# Nanobody variants against a mycobacterial STAS domain

The target is a STAS domain-containing protein from Mycobacteriaceae: MAVVSFTGTLDMRTTPQLMHALDAVIAQQPSAVIADLSSVDFMASAGMTVLITADEKCSAQTRFGVVTPDPITSRPMRLIGLHDFVSMFETLDEAVTALGGDDQPEPDQPSSAAPPPEPAPS

The starting nanobody, numbered sequentially along its chain, is: QVQLQESGGGLVQPGGSLRLSCAASGSIIKILSMGWYRQTPGNQRELVATINTKGKIDYADSLKGRFTISRENAENTVYLQMNSLKPEDTAIYYCKYLVILTTGDLDEYWGQGTQVTVSS

The two are predicted to dock like this:
């Protein structure tokens, strides 16, 4: 499970930062991705596009949710119906609880990806 | 930009049926939802029905299953089948689309409205 937090104004100038951070965590294929907008004080339509795009980029194995505790962010999202496209939560705890119950078992495979290199005796 | 073309309104007797249609064209990456709203003079515009790309369909409770929203497989046209029409259904009906534009912006677009009049 990965949480990406954003602070301040979410608009056309700032959405590339959020999209970049979301892309990086989605690429790790976690069980869930949460966009935590609890410190966002204003969100324009470009921010909503980023959230929809991130949800669509999540595979069927990765769940996506958004934390919007303040009506300043959640009301515009509900007004346009975004709650039908992405899961919205009032608190991070609610989001973690709702999305964290879908853990897939990791296959047990021995990780040989990082054996320490053995120095060869000359 | 996006343009909406509404059709299908008109005058009908009580108990009759009408089928409204609304086609969208323009600089659209993705259509997220489509819907119908209606407005009578002096009142706020009210929801009639919506359908979205996740397959969710919502109807206003007051319509009692008399109206059916549907879309064409190409996803650029939405329909409203209105059956068993009553004088209280008289209103201007507006289609609304929620879209992602080629610019990346997410915007709502409204039709110009089509009059439906149910009167004997």
């Amino acid at each position: 499970m990965a949480v990406v937090s954003f602070t301040g104004t979410l608009d056309m100038r700032t959405t590339p930062q959020l999209m970049h951070a979301l892309d990086a965590v989605i690429a790790q294929q976690p069980s869930a991705v949460i966009a935590d907008l609890s410190s966002v004080d204003f969100m324009a339509s470009a921010g909503m596009t980023v959230l929809i795009t991130a949800d669509e980029k999540c595979s069927a194995q990765t769940r996506f949710g958004v934390v919007t505790p303040d009506p300043i962010t959640s009301r515009p999202m509900r007004l346009i119906g975004l709650h039908d496209f992405v899961s919205m939560f009032e608190t991070l705890d609610e989001a973690v609880t709702a999305l964290g119950g879908d853990d897939q078992p990791e296959p047990d495979q021995p990780s040989s990806a990082a054996p320490p290199p053995e120095p060869a005796p000359s | 930009q996006v343009q909406l073309q509404e059709s299908g309104g008109g005058l009908v007797q009580p108990g009759g049926s009408l089928r409204l249609s609304c086609a969208a064209s323009g600089s659209i990456i993705k259509i997220l939802s489509m819907g119908w709203y209606r407005q009578t003079p002096g009142n706020q515009r009210e929801l009639v029905a919506t359908i979205n790309t996740k397959g969710k369909i919502d109807y206003a409770d007051s319509l009692k299953g008399r109206f059916t929203i549907s879309r064409e497989n190409a996803e650029n046209t939405v329909y409203l089948q209105m059956n068993s029409l009553k004088p209280e259904d008289t209103a201007i009906y507006y289609c609304k689309y929620l879209v992602i534009l080629t610019t990346g912006d997410l915007d709502e677009y409204w039709g110009q409205g089509t009059q439906v009049t149910v009167s004997s």

All structures and changes in binding described here are computed predictions, not laboratory measurements.

## CDR2 and CDR3

What does T50H/I51V do to the starting design, the first template?

Predicted affinity falls sharply. Neither CDR2 residue has a steady target contact in the template, and the variant cannot be placed reliably, so contacts do not explain the drop.

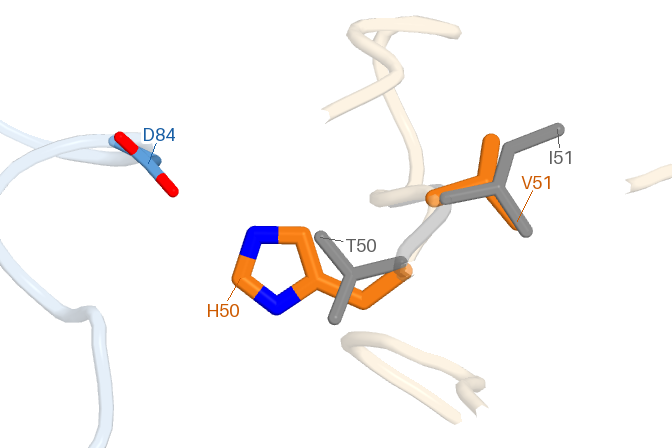
T50H/I51V overlaid on the template's pose near target D84, with old side chains gray, new ones orange and target residues blue. Here and below, any dashes link polar atoms that lie close in one sampled model; the text goes by what most predictions agree on, which may be fewer bonds.

How does I100V/L106A, in CDR3, fare?

It is a much poorer predicted binder, with no dependable pose. In the template, I100 rests on target T49, while L106 lies against target S45, M48 and I80 and hydrogen-bonds to S45 through its backbone. Shortening both may remove too much nonpolar surface at once.

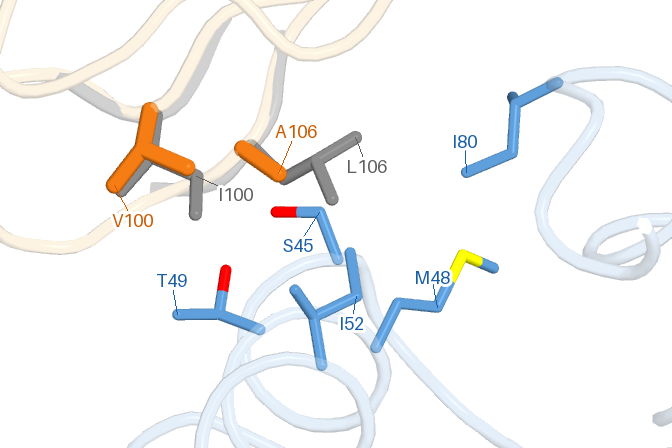
I100V/L106A overlaid on the template's pose, with target S45, M48, T49, I52 and I80.

What if T50H is paired with E108D?

This variant ranks far lower, and its placement is uncertain. T50 has no stable contact to lose, and E108 in CDR3 only grazes target L79 and I80, so the cause is unclear.

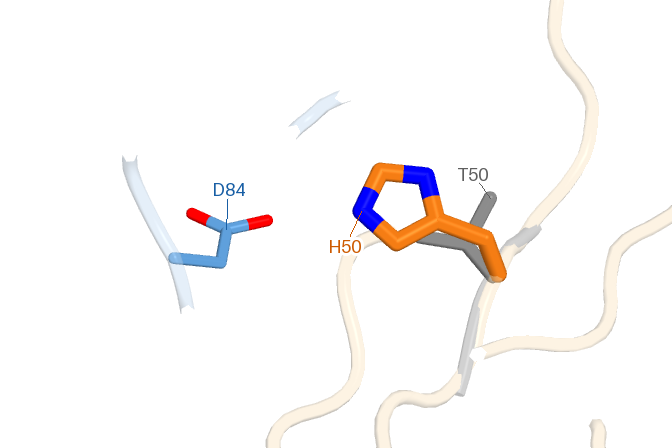
T50H overlaid on the template's pose beside target D84.

## CDR1 and CDR2 beside target E56 and F85

What comes of K30S/T53S?

Predicted binding is greatly reduced. K30 in CDR1 leans on target E56 and forms a salt bridge with it, whereas the binder's T53 in CDR2 just brushes target F85. No reliable pose emerges, but serine cannot supply the charge pair, a plausible cost.

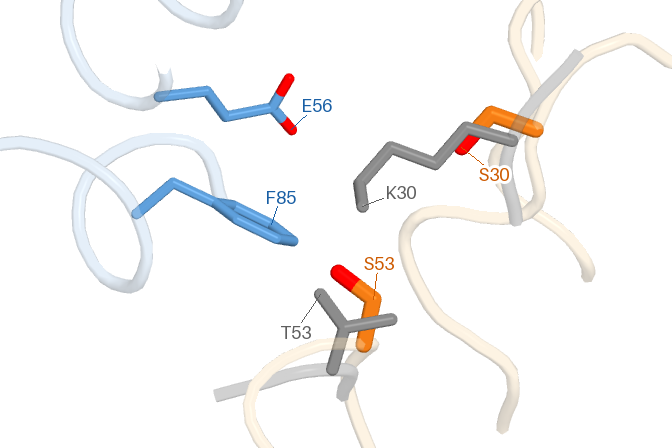
K30S/T53S with target E56 and F85.

What is the effect of L32F/N52G?

The pair is predicted to be strongly deleterious, leaving the pose unresolved. L32 in CDR1 sits against target I52 and F85, and N52 in CDR2 also meets F85. Phenylalanine stays nonpolar, while glycine removes a side chain and may loosen the loop; their effects cannot be separated.

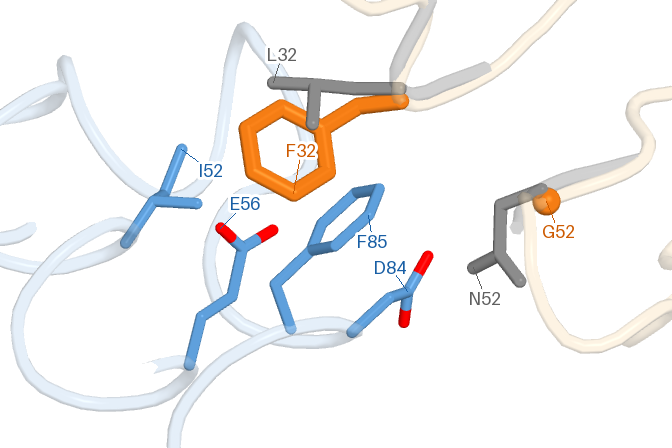
L32F/N52G overlaid on the template's pose, with target I52, E56, D84 and F85.

## CDR3 along target S45 and T49

How does I100S/D105A compare with the template?

It ranks far lower and finds no convincing position. I100 covers target T49, while D105 only skims target S45 and T49. A small, polar serine may cover that helix poorly, though the alanine could also contribute.

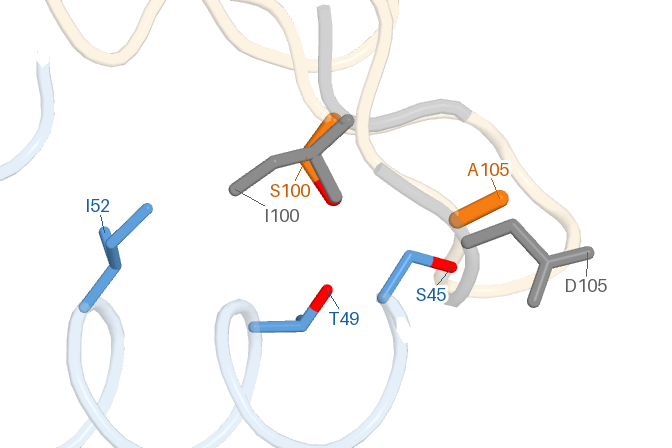
I100S/D105A with target S45, T49 and I52.

What happens with the two leucines of G104L/E108L?

Predicted affinity drops steeply, and the pose is uncertain. The backbone of G104 hydrogen-bonds to target T49, and E108 is marginal to the interface. Glycine permits backbone shapes that other residues resist, so leucine might distort this part of the loop.

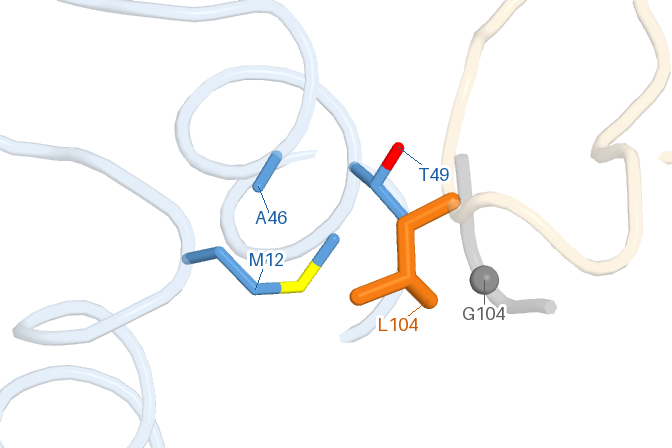
G104L with target M12, A46 and T49.

## Across the contact loops

Where does K30Y/L106N rank?

It ranks far below the template, without a trustworthy pose. Tyrosine cannot reproduce K30's salt bridge to target E56, and asparagine brings a polar amide to where L106 meets the nonpolar target M48 and I80. Either could be costly.

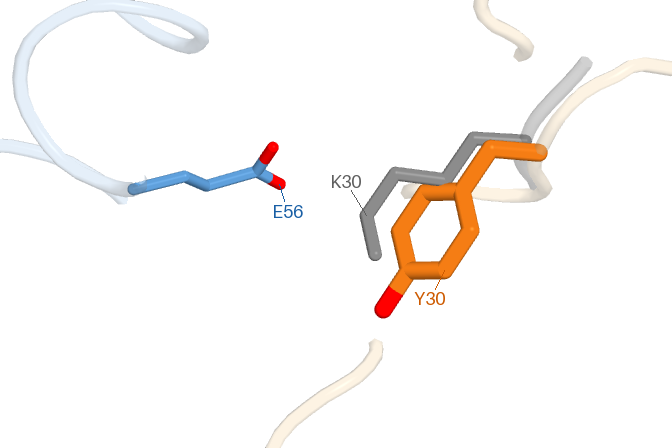
K30Y overlaid on the template's pose beside target E56.

What does L32I/G104N do?

Predicted binding is much reduced, and placement is doubtful. Isoleucine branches closer to the backbone than leucine, which may alter the fit against target I52 and F85. Asparagine replaces the glycine bonded to target T49 and could reshape CDR3.

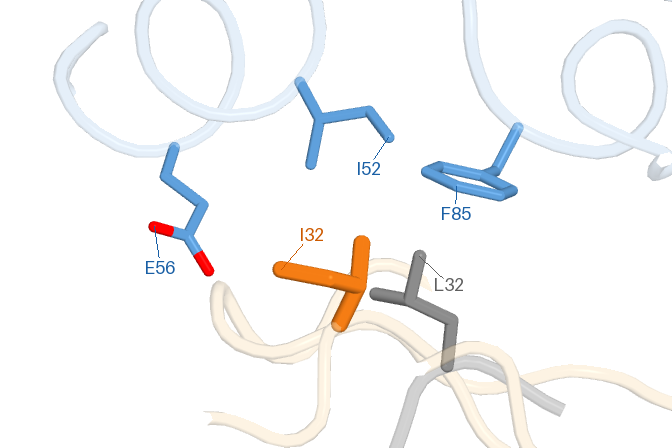
L32I with target I52, E56 and F85.

How about N52R/L106T?

This is a far poorer predicted binder, with no settled pose. Long, charged arginine may not fit where N52 meets target F85. Threonine adds a hydroxyl at L106's largely nonpolar site by target M48 and I80. Neither change is tested alone.

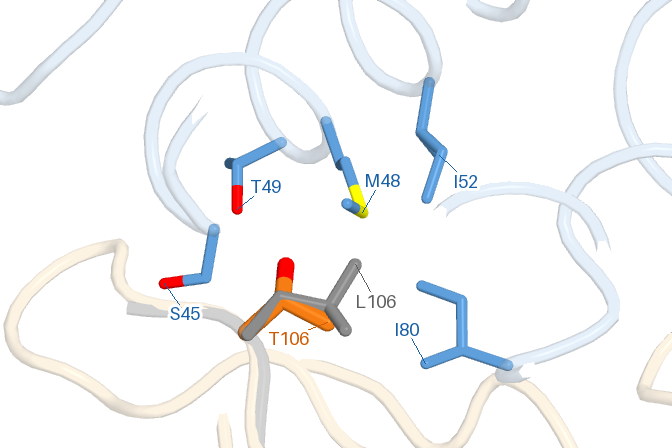
L106T overlaid on the template's pose, with target S45, M48, T49, I52 and I80.

What follows from N52D/D107P?

Predicted affinity falls a long way, and the pose is unreliable. Aspartate keeps the shape of N52, which touches target F85, but places negative charge near target D84. D107 has no lasting contact, though proline could constrain CDR3. The starting design remains the template.

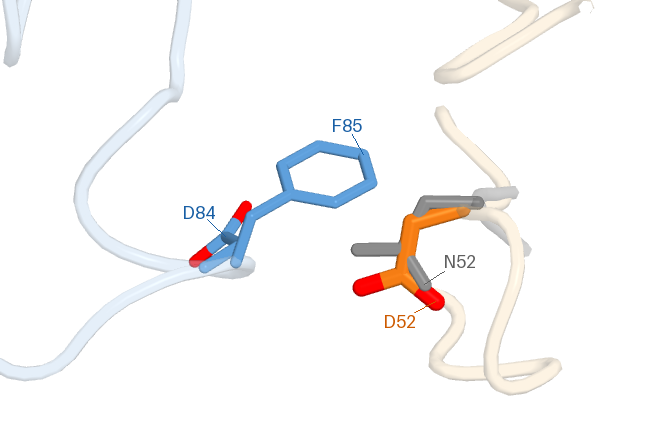
N52D overlaid on the template's pose beside target D84 and F85.

## Around target F85

How does L32Y/T50H fare?

It is a far better predicted binder and becomes the template. Y32 keeps leucine's contacts with target I52 and F85 and also reaches target E56 and L82. H50, unlike the threonine, engages the target, lying against D84 and F85 and hydrogen-bonding to D84.

Nearby, the binder's S33 now meets target F85, its T53 hydrogen-bonds to target E56, and its K54 bonds to the backbone of target D55. K54 loses contact with F85, and K56 loses its salt bridge to D84. The two rings plausibly enclose F85 more fully. T50H also appears in two lower-ranking variants, so its value may depend on Y32, but neither change is isolated.

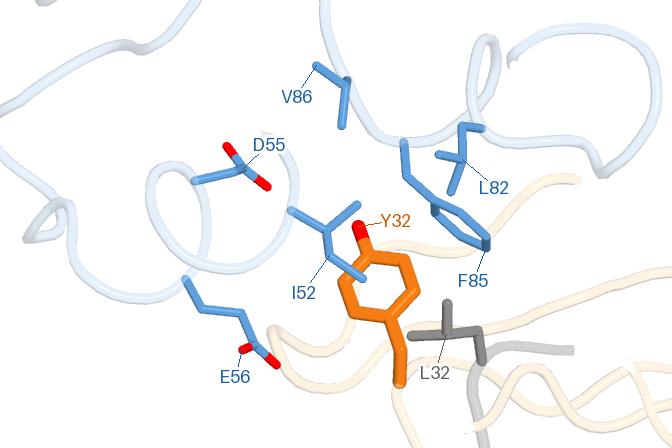
L32Y with target I52, D55, E56, L82, F85 and V86.

What does N52L/T103W do to this template?

The changes are predicted to be highly deleterious, and no clear pose remains. N52 borders target F85, and T103 in CDR3 makes only glancing contact with target M12. Leucine gives up asparagine's polar amide, which may support CDR2, while tryptophan adds considerable bulk at the edge.

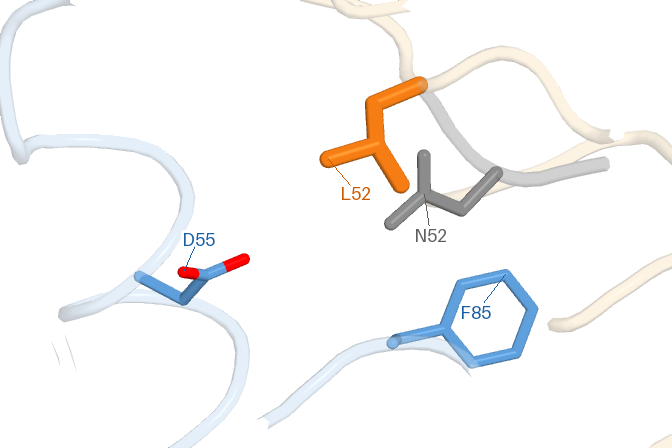
N52L with target D55 and F85.

## Near target I80

What is the result of L98D/I100K?

Predicted binding is severely reduced, with no credible placement. In the template's CDR3, L98 rests against target I80, and I100 against target T49 and I52. Both changes put charges on an uncharged surface, where shedding water would probably be expensive.

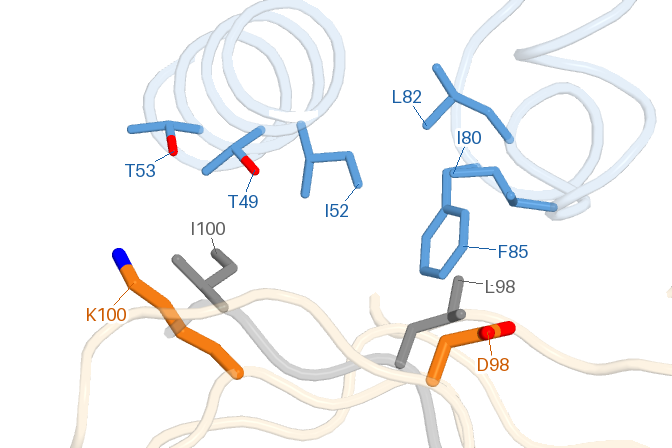
L98D/I100K with target T49, I52, T53, I80, L82 and F85.

How do the two alanines of S33A/L106A perform?

Predicted affinity rises, and both are carried forward. A33 in CDR1 keeps serine's contact with target F85, and a methyl may suit that ring better than a hydroxyl. In the template, L106 touches target I52 and I80, with a backbone hydrogen bond to target T49. A106 trades those side-chain contacts for target M48 and bonds through its backbone to both S45 and T49, perhaps because the loop can sit closer.

Elsewhere, K30 gains contact with target E56, and Y32 and K54 gain a hydrogen bond and a salt bridge, respectively, to target D55. H50 loses its hydrogen bond to target D84, but the binder's D58 no longer crowds that like charge. Leucine is evidently dispensable at 106 here, although L106A ranks far lower alongside I100V on the starting design.

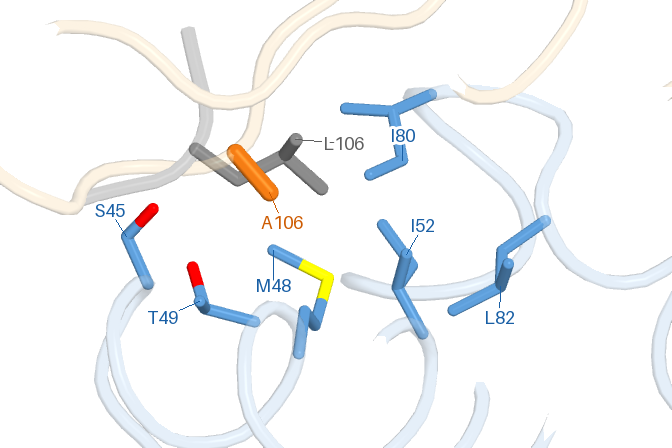
L106A with target S45, M48, T49, I52, I80 and L82.

What happens when I51V/E108D is made on this template?

Predicted binding is improved, and the changes are kept. V51 brushes target F85 as isoleucine does, D108 retains glutamate's contact with target I80, and I100 loses touch with target I52. These contacts do not account for the gain. Each change appears earlier with T50H in a much poorer variant, suggesting that the surrounding sequence matters.

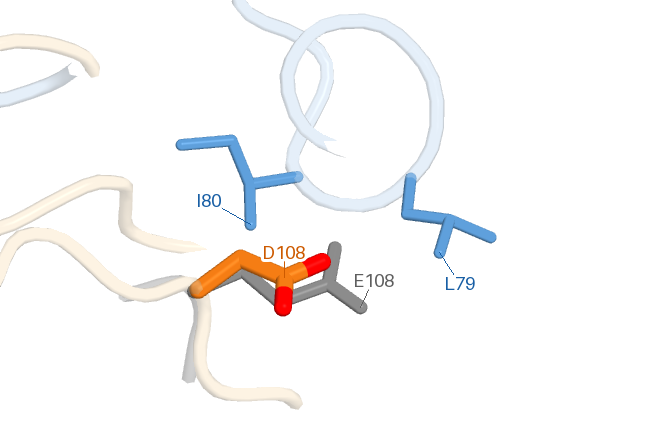
E108D with target L79 and I80.

## The whole interface

The best design carries L32Y/S33A/T50H/I51V/L106A/E108D. It is a far better predicted binder than the start, and its interface is modelled with confidence.

Its sequence is: QVQLQESGGGLVQPGGSLRLSCAASGSIIKIYAMGWYRQTPGNQRELVAHVNTKGKIDYADSLKGRFTISRENAENTVYLQMNSLKPEDTAIYYCKYLVILTTGDADDYWGQGTQVTVSS

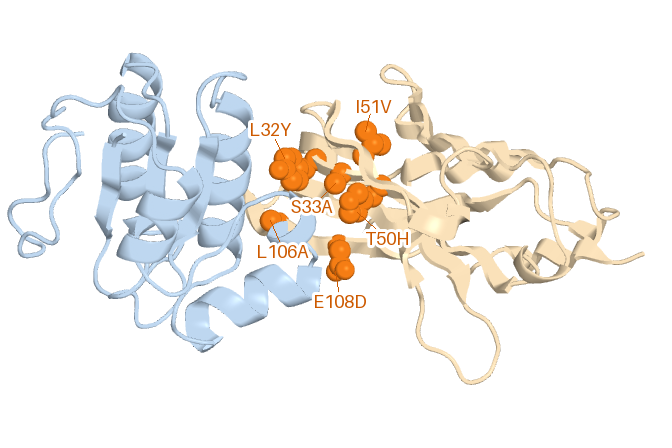
The final complex, with the target pale blue, the binder pale orange and side chains that differ from the start as orange spheres.

What does this target want from a binder?

Because the changes come in pairs, preferences at single positions are inferences. The predictions favor surrounding target F85 with rings at binder positions 32 and 50, alanine at 33 and asparagine at 52. Y32 also spans target I52, E56 and L82 and offers a hydroxyl to D55.

Along the acidic rim, they favor positive charges and hydrogen-bonding groups. K30 pairs with target E56 and K54 with target D55, while the binder's T53 bonds to E56 and its K56 to the backbone of target D84.

In CDR3, they favor nonpolar L98 against target I80 and L82, and I100 against target T49. Small residues at 104 and 106 bring their backbones to the target helix bearing S45 and T49. K96 bonds to the backbone of target I80, and D108 lies against that residue.

The patterns to avoid, all found only in much poorer predicted binders, are charges at 98 and 100, a smaller residue at 100, polar side chains at 106, and replacement of K30, N52 or G104.